# Redesigning an antibody Fv against a bacterial glutaredoxin domain-containing protein

The target, a bacterial glutaredoxin domain-containing protein: MKEVIVYSKNLCGYCVQAKNWLKSKNIEFKEINIEEQLEAREFVISQGHRTMPQIYIEGQSIGGYQQLIQLNESAFN

The starting Fv, with each chain numbered sequentially: VH: QVQLVQSGGEVKKPGASVKVSCKASGYNFNKYIISWVRQAPGQGLEWMGWIIPYNLVTKYAQKVQGRVSMTIDTHTSTANMELRSLRSDDTAVYYCAKEDYSGKYRSPADDGNVWGQGTTVTVSS VL: DVVMTQSPLSLPVTLGQPASISCRSSQSLLDFLDDNLLSWFQQRPGQSPRRLIYKASNRASGVPDRFSGSGSGTDFTLKISRVEAEDVGVYYCMQSVFAPYTFGGGTKVEIK

The predicted pose of the binder on its target:
């Protein structure tokens, strides 16, 4: 299984939906809350991101929730 | 003086490629995103994408995804935009612009925002 | 795509009088840091666009203080307190939260 990272913030409905979607597919992921980790916040800003969540698979940005739910299971293997 | 100076206008046939250059001076080139915007004759403005000079991260409009490449030459402080597989509806004035936020921090602009002078690309058979 | 609706499309104004341009977005323009990523641009006849306002209400460097921006979320306004002859041109709002970043259709300001 590929490494999946979800960058999130507090009070973020799409962040909750992204995590729930991944759980429903039995896909393991790491959550990094940008309000809890300054380096994560600076990283997402440095990449030009302007919305949450931001999902990374094997270090590559795939976008947010809307992009996540378009993926098939082969994207995670 | 903050300046973005673009390459000259071009006439192309459908199916060809065009590369527009944008040379920056008068500011910290790595601090700000370079955006590319086009304007078809008599039309409004259309965003094409941006590039972050210090880490080369790009974002492209879906309409041009797969046909566009944005690159940076840090030595010459130059941004380049290449558009491939040209069509007649790619006829426009192409602009580069310094983004009002830095690519490293989302800082307020330190100077006035600057656009290049525009590069006219005409695609005709 | 986020739709940006400007009004009016044409704005004839008397020299020395105030002008106001409205821009509405189909989605909130608050980003993940609670900034309104809405910009205003001026395009004088025959010239490149010039950014006047960023983050809804901040004047870009070198922009006269007769230009001001306001609004939040989905509803934004550009005001010119006293229109001068050099203010003739087309004004565009732009959102930069959701790619593709989108512009309003423009408002043509003319002296009547």

All structures and outcomes here come from computational prediction, and none has been measured.

## Trial 1: VH Tyr101→Leu, VL Leu33→Asp and VL Phe98→His

With these replacements in CDR-H3, CDR-L1 and CDR-L3, predicted binding is improved. VH Tyr101 had no steady contact, whereas the leucine packs against target Gly48 and hydrogen-bonds through its backbone to target Arg50. VL Asp33 gives up the leucine's packing on Ile45 for a salt bridge with Arg41, both in a target helix. VL His98 rests on target Thr51, as the phenylalanine did.

Nearby, VL Asp31 gains a salt bridge to target Arg50, while VL Ser96 and VL Tyr101 loosen their hold on it. Better charge pairing plausibly helps, though no replacement can be credited alone. This becomes the working design.

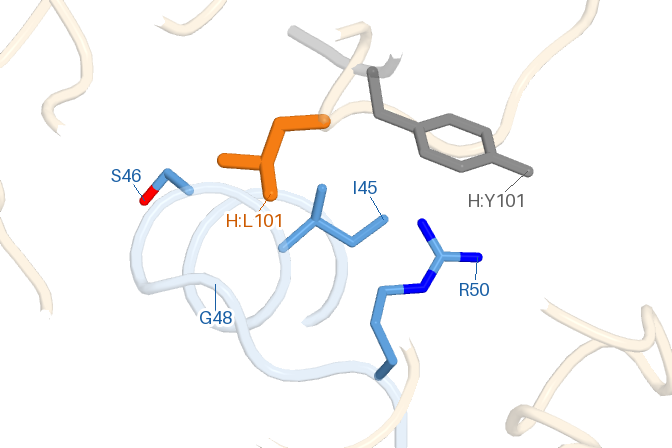
VH Tyr101→Leu near target Ile45, Ser46, Gly48 and Arg50, with the old side chain gray, the new one orange and target residues blue. In every panel, a dashed line is a polar contact in that particular model; some don't hold up in repeat predictions, and the text doesn't count them.

## Trial 2: VL Phe32→Gly

Removing this CDR-L1 side chain greatly reduces predicted binding. The phenylalanine packs against target Lys9, Ile34, Val44, Ile45 and the loop from Arg50 to Met52, and its backbone hydrogen-bonds to that of Arg50. The glycine variant has no reliable pose, suggesting that the ring anchors the interface. Phe32 stays.

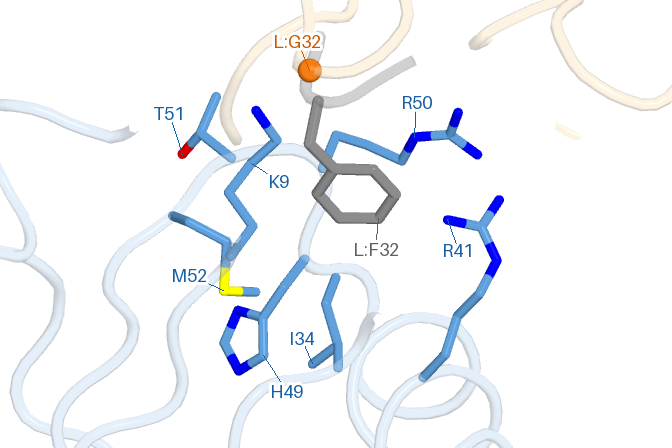
VL Phe32→Gly, overlaid on the earlier pose, with target Lys9, Ile34 and Arg50 to Met52.

## Trial 3: VH Ser102→Asp, VH Gly103→His, VL Phe32→Arg and VL Leu37→Asp

This variant is predicted to bind far more weakly and is dropped. It cannot be placed confidently on the target. VH Gly103 had no steady contact, but the backbone of VH Ser102 and the side chain of VL Leu37 both met target Arg50. Arginine at VL 32 would bring positive charge close to target Lys9 and Arg50, a plausible but unisolated cause.

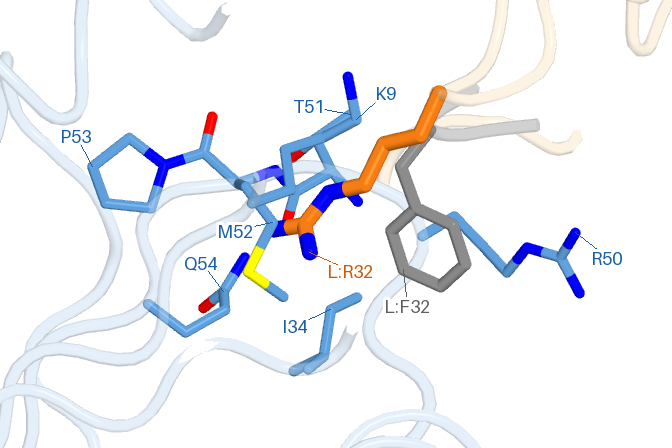
VL Phe32→Arg, overlaid on the earlier pose, with target Lys9, Ile34 and Arg50 to Gln54.

## Trial 4: VH Leu101→Phe, VH Ser102→Tyr, VL Asp31→Thr and VL Phe32→Pro

Predicted binding falls sharply with this set, and the working design stands. No dependable pose emerges. All the original residues touched target Arg50. Proline at VL 32 lacks both the aromatic ring and a backbone NH, while threonine at VL 31 cannot form a salt bridge. The CDR-H3 replacements cannot be judged against that background.

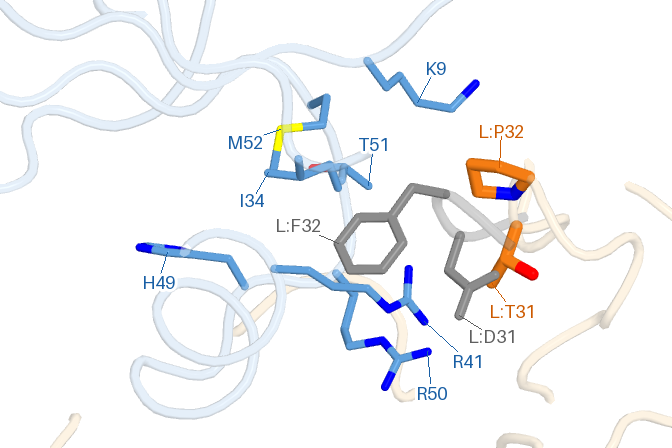
VL Phe32→Pro and VL Asp31→Thr, overlaid on the earlier pose, with target Lys9, Ile34, Arg41 and Arg50.

## Trial 5: VH Lys59→Pro, VL Leu30→Gly and VL Leu37→Ile

Together these greatly reduce predicted binding, so none is kept. VH 59 loses a marginal contact with target Gln47, and VL 30 still only grazes target Thr51. VL Ile37 no longer packs against target Arg50 as the leucine did. The hydrogen bond from VH Asn55 to the backbone of target Ser46 also goes, along with the VL Asp31 salt bridge. Proline and glycine may be disturbing the shapes of their loops.

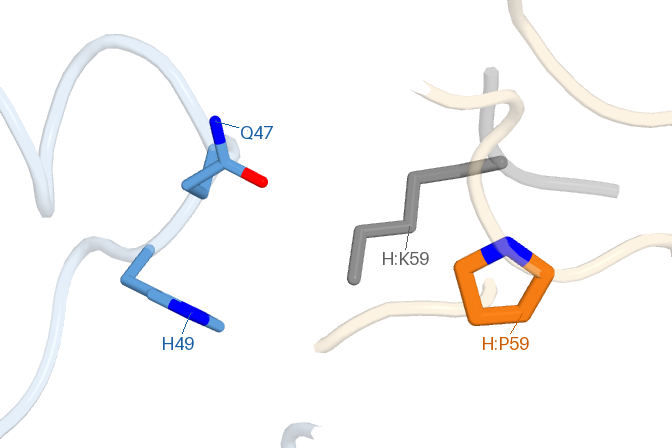
VH Lys59→Pro beside target Gln47 and His49.

## Trial 6: VH Gly103→Asn, VL Asp31→Asn, VL Asp33→Lys and VL Ser96→Thr

The resulting Fv is predicted to bind much more weakly and is set aside. Its position on the target is unresolved. VH Gly103 and VL Ser96 made little or no contact, but VL Asp31 and VL Asp33 paired with target Arg50 and Arg41. Neutralizing one acid and reversing the other's charge probably suits this basic patch poorly.

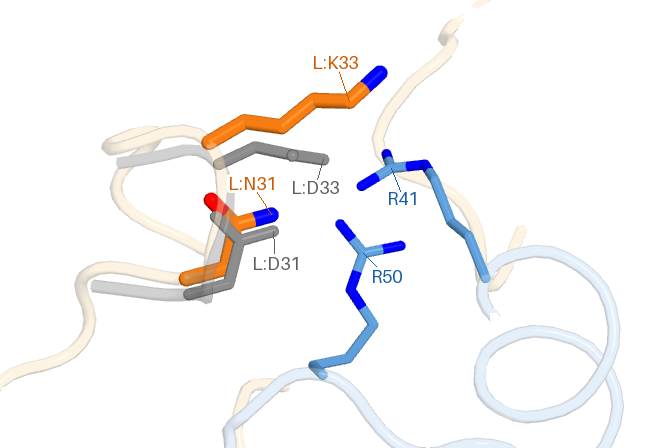
VL Asp33→Lys and VL Asp31→Asn, overlaid on the earlier pose, with target Arg41 and Arg50.

## Trial 7: VL Ser96→Asp

An aspartate at this CDR-L3 position leaves predicted binding essentially unchanged. Like the serine, it only brushes target Arg50 and forms no salt bridge. A complementary charge nearby is evidently not enough, and the working design keeps serine.

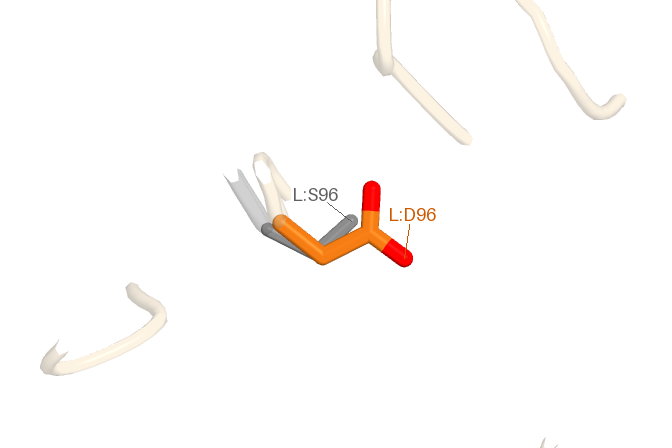
VL Ser96→Asp, with no target residue close enough to be drawn.

## Trial 8: VL Phe32→His

With histidine here, predicted binding is about the same. The smaller, polar ring keeps target Lys9, Arg50 and Thr51 and the backbone pairing, and adds a hydrogen bond to the Arg50 backbone. It loses the hydrophobic packing on target Ile34, Val44, Ile45 and Met52.

VH Asp100, VL Ser96 and VL Tyr101 gain hydrogen bonds to target Arg50, while the VL Asp31 salt bridge disappears. Polar gains seem to offset the losses. Phenylalanine is retained.

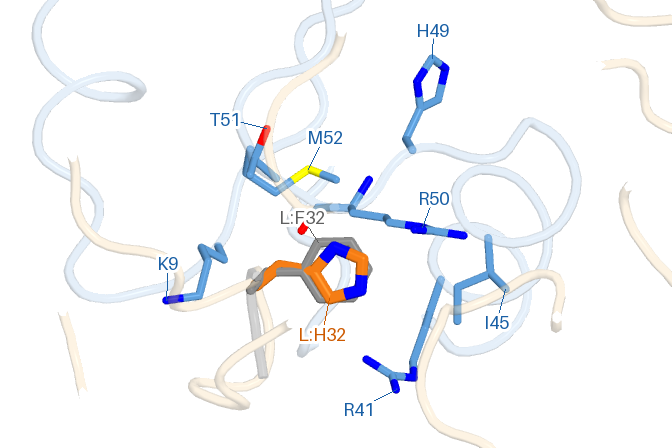
VL Phe32→His among target Lys9, Ile45 and His49 to Met52.

## Trial 9: VH Val57→Thr, VL Asp31→Ile and VL Asp33→Phe

Predicted binding is greatly reduced, and the set is discarded. The Fv adopts a different pose, with VH 57 moving from the edge of target Ser46 and Gln47 to graze Glu39. Both CDR-L1 salt bridges are gone, and the hydrophobic substitutes make only glancing contacts around target Arg50. The acids may have helped to orient the loop.

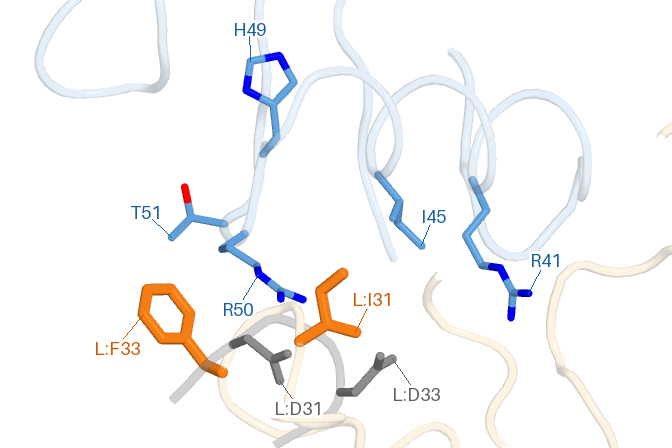
VL Asp31→Ile and VL Asp33→Phe near target Arg41, Ile45, Arg50 and Thr51.

## Trial 10: VH Ser102→Phe, VH Gly103→Glu, VL Asp31→Glu and VL Phe32→Asp

This combination is also predicted to bind far more weakly and is not kept. No convincing pose is found. Glutamate preserves the charge at VL 31, but aspartate at VL 32 puts a small carboxylate where a ring lay against target Ile34 and Met52. Extra negative charge apparently cannot substitute for that packing, although the CDR-H3 replacements may share the blame.

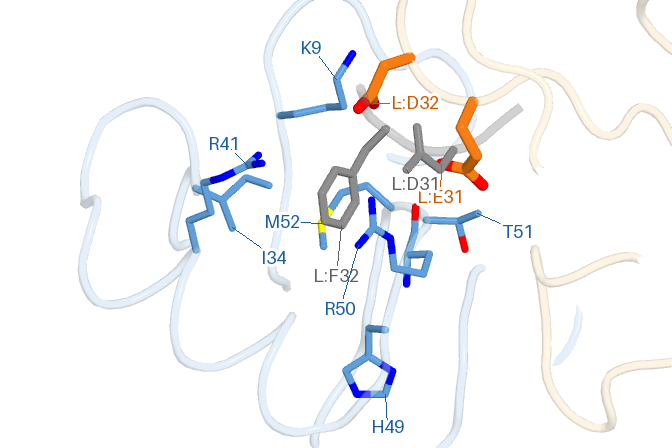
VL Phe32→Asp and VL Asp31→Glu, overlaid on the earlier pose, with target Lys9, Ile34, Arg50 and Met52.

## Trial 11: VL Phe32→Tyr, VL Asp33→Asn and VL Ser96→Asn

These conservative replacements reduce predicted binding and are left behind. VL Tyr32 keeps most of the ring's contacts but loses target Val44 and Ile45. VL Asn33 holds target Arg41 by a hydrogen bond in place of a salt bridge, and VL Asp31 loses its salt bridge too. A new backbone hydrogen bond from VL Asn96 to target Arg50 seems insufficient compensation.

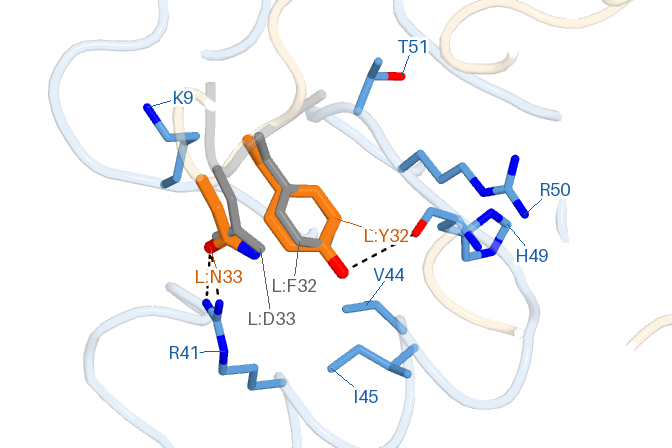
VL Phe32→Tyr and VL Asp33→Asn with target Lys9, Arg41, Val44, Ile45 and Arg50.

## Trial 12: VL Asp33→Glu

Lengthening this acid by one methylene reduces predicted binding. The salt bridge to target Arg41 survives, so the contacts do not explain the loss. The shorter, less flexible aspartate may simply fit better, and it stays.

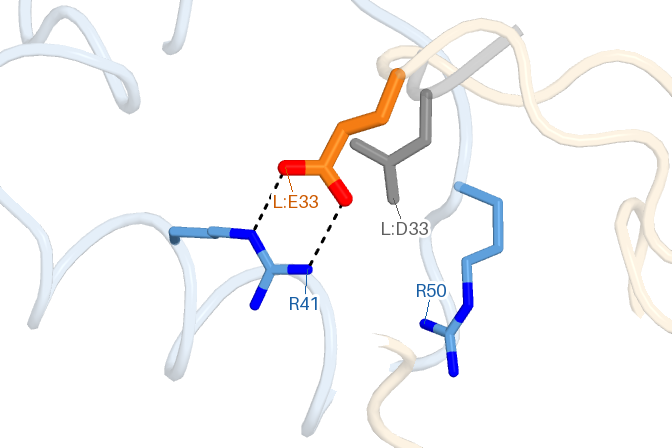
VL Asp33→Glu beside target Arg41 and Arg50.

## Trial 13: VL Leu30→Ser, VL Asp31→Gly, VL Asp33→Trp and VL Leu37→Asp

With CDR-L1 rewritten this way, the Fv is predicted to bind far more weakly. It has no trustworthy pose, even though VL Phe32 remains. The replacements remove the acids that paired with target Arg41 and Arg50 and the leucine that packed on Arg50, suggesting that the ring needs support from its neighbors. The working design stands.

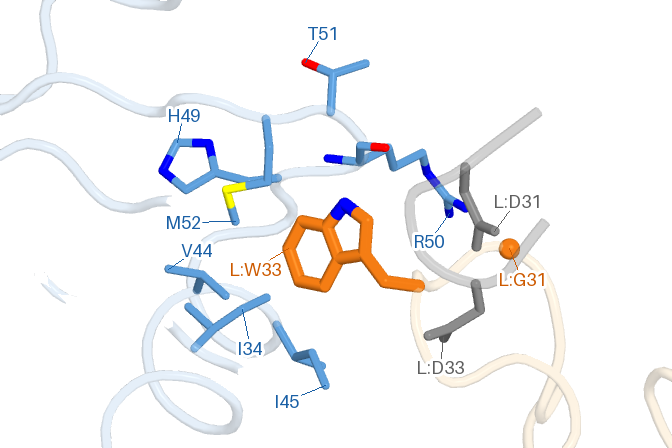
VL Asp33→Trp and VL Asp31→Gly with target Ile34, Val44, Ile45 and His49 to Met52.

## Trial 14: VH Ser102→Tyr

On its own, this CDR-H3 replacement improves predicted binding. The serine offered a backbone hydrogen bond to target Arg50, whereas the tyrosine packs against Glu42 and Ile45 on the target helix. VH Ile52 gains packing on target Ser46, while VH Asn55 loses its hydrogen bond there and VL Phe32 leaves target Val44.

The broad ring probably covers surface that serine could not reach. Its presence in trial 4 shows how other replacements can mask a useful one. Tyr102 joins the working design.

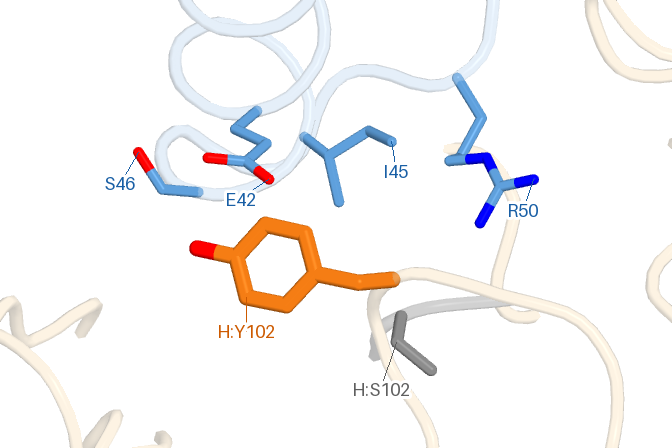
VH Ser102→Tyr with target Glu42, Ile45, Ser46 and Arg50.

## Trial 15: VH Tyr102→Ser, VH Lys104→Glu, VL Asp33→Glu and VL Ala99→Pro

Predicted binding is reduced, and the variant is dropped. VH Ser102 regains its backbone bond to target Arg50 but forfeits the helix packing. VL Asp33, which in this working design reaches both target Arg41 and Arg50, gives way to a glutamate that pairs only with Arg41. Both replacements go against earlier single-site results. Neither VH Glu104 nor VL Pro99 makes a steady contact.

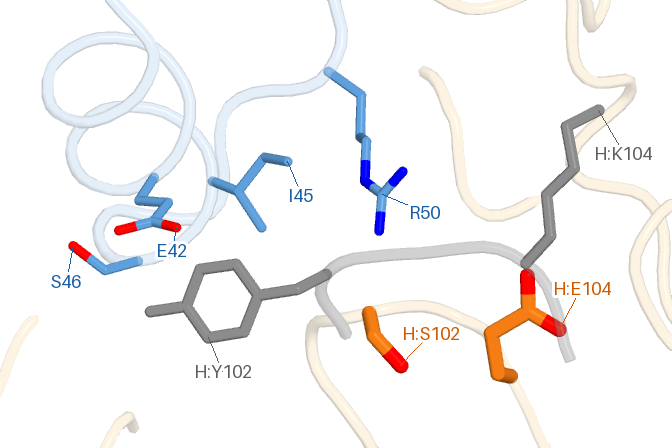
VH Tyr102→Ser and VH Lys104→Glu near target Glu42, Ile45, Ser46 and Arg50.

## Trial 16: VL Leu29→Ile, VL Asp31→Asn, VL Ser96→Asp and VL His98→Gln

These leave predicted binding effectively unchanged. The salt bridge to target Arg50 passes from VL 31 to VL Asp96, which also hydrogen-bonds to it through the backbone. VL Asn31 still packs there, VL Gln98 loses the histidine's contact with target Thr51, and VL 29 remains off the interface. Gains and losses appear to cancel, and nothing is carried forward.

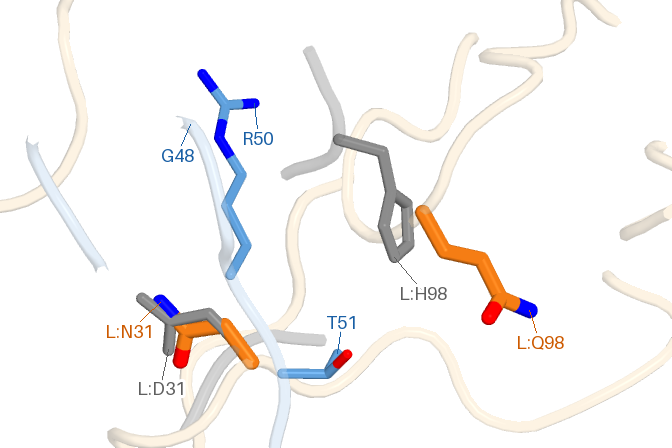
VL Asp31→Asn and VL His98→Gln near target Gly48, Arg50 and Thr51.

## Trial 17: VH Tyr105→Lys, VL Leu29→Ile, VL Asp31→Ser and VL Ser96→Asp

This variant is predicted to bind more tightly and becomes the working design. The pose shifts. VL Ser31 only skims target Arg50, while VL Asp96 engages it through packing, a salt bridge and a backbone hydrogen bond. VH Tyr102 leaves target Glu42 and packs on Arg50, and VH Asn55 recovers its bond to the backbone of target Ser46.

Neither VH 105 nor VL 29 contacts the target steadily. The difference from trial 16 lies in VH Lys105, serine at VL 31 and the retained VL His98, whose contributions cannot be separated.

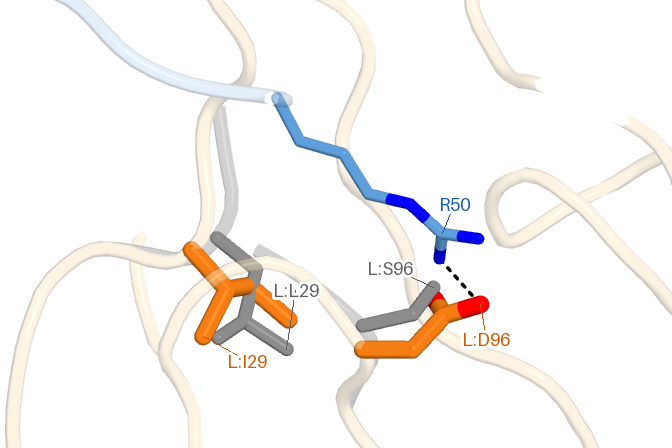
VL Ser96→Asp and VL Leu29→Ile with target Arg50, the earlier binder overlaid on the new pose.

## Trial 18: VL Asp96→Asn

Neutralizing this side chain leaves predicted binding about level. Asparagine keeps the backbone hydrogen bond to target Arg50 but loses the packing and salt bridge. As in trial 7, the charge here seems to matter little. Aspartate is retained.

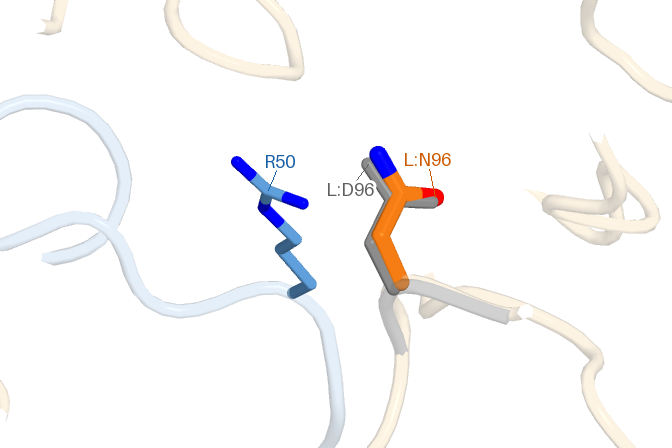
VL Asp96→Asn beside target Arg50.

## The final design

The best design is the one from trial 17: VH: QVQLVQSGGEVKKPGASVKVSCKASGYNFNKYIISWVRQAPGQGLEWMGWIIPYNLVTKYAQKVQGRVSMTIDTHTSTANMELRSLRSDDTAVYYCAKEDLYGKKRSPADDGNVWGQGTTVTVSS VL: DVVMTQSPLSLPVTLGQPASISCRSSQSILSFDDDNLLSWFQQRPGQSPRRLIYKASNRASGVPDRFSGSGSGTDFTLKISRVEAEDVGVYYCMQDVHAPYTFGGGTKVEIK

It carries VH Tyr101→Leu, Ser102→Tyr and Tyr105→Lys, with VL Leu29→Ile, Asp31→Ser, Leu33→Asp, Ser96→Asp and Phe98→His. It is predicted to bind far more tightly than the starting Fv, with a confidently modelled interface.

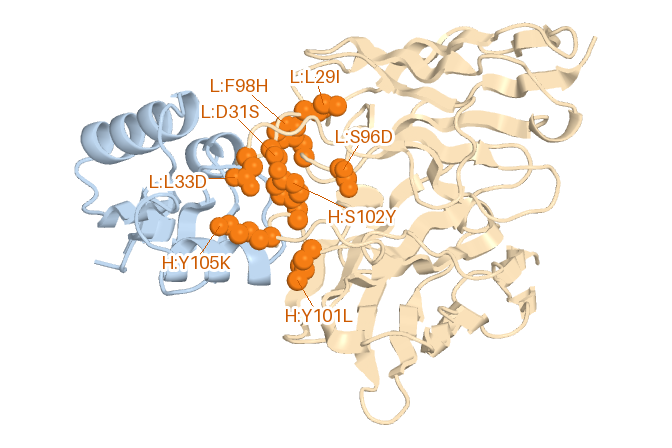
The final complex, with the target pale blue, the binder pale orange and side chains that differ from the start as orange spheres.

## What this target wants from a binder

The predictions favor a flat ring at VL 32, lying against target Lys9, Ile34 and the loop from His49 to Met52, with its backbone paired to Arg50. Phenylalanine and histidine serve about equally. Beside it they favor aspartate over glutamate at VL 33, facing target Arg41. At VH 102 they favor tyrosine over serine, packing on the target helix or on Arg50 according to the pose.

Target Arg50 is the hub, surrounded in the final model by VH Tyr102 and VL Phe32, Leu37, Asp96 and Tyr101. Packing and backbone hydrogen bonds appear to matter more there than any particular salt bridge, since both VL 31 and VL 96 can be neutral. VH Trp50, Ile52, Asn55 and Val57 hold the adjoining stretch from target Ser46 to Gly48.

The predictions argue against removing the ring at VL 32. Less directly, because these came in combinations, they also disfavor lysine or bulky aromatics at VL 33 and replacing VL Leu37.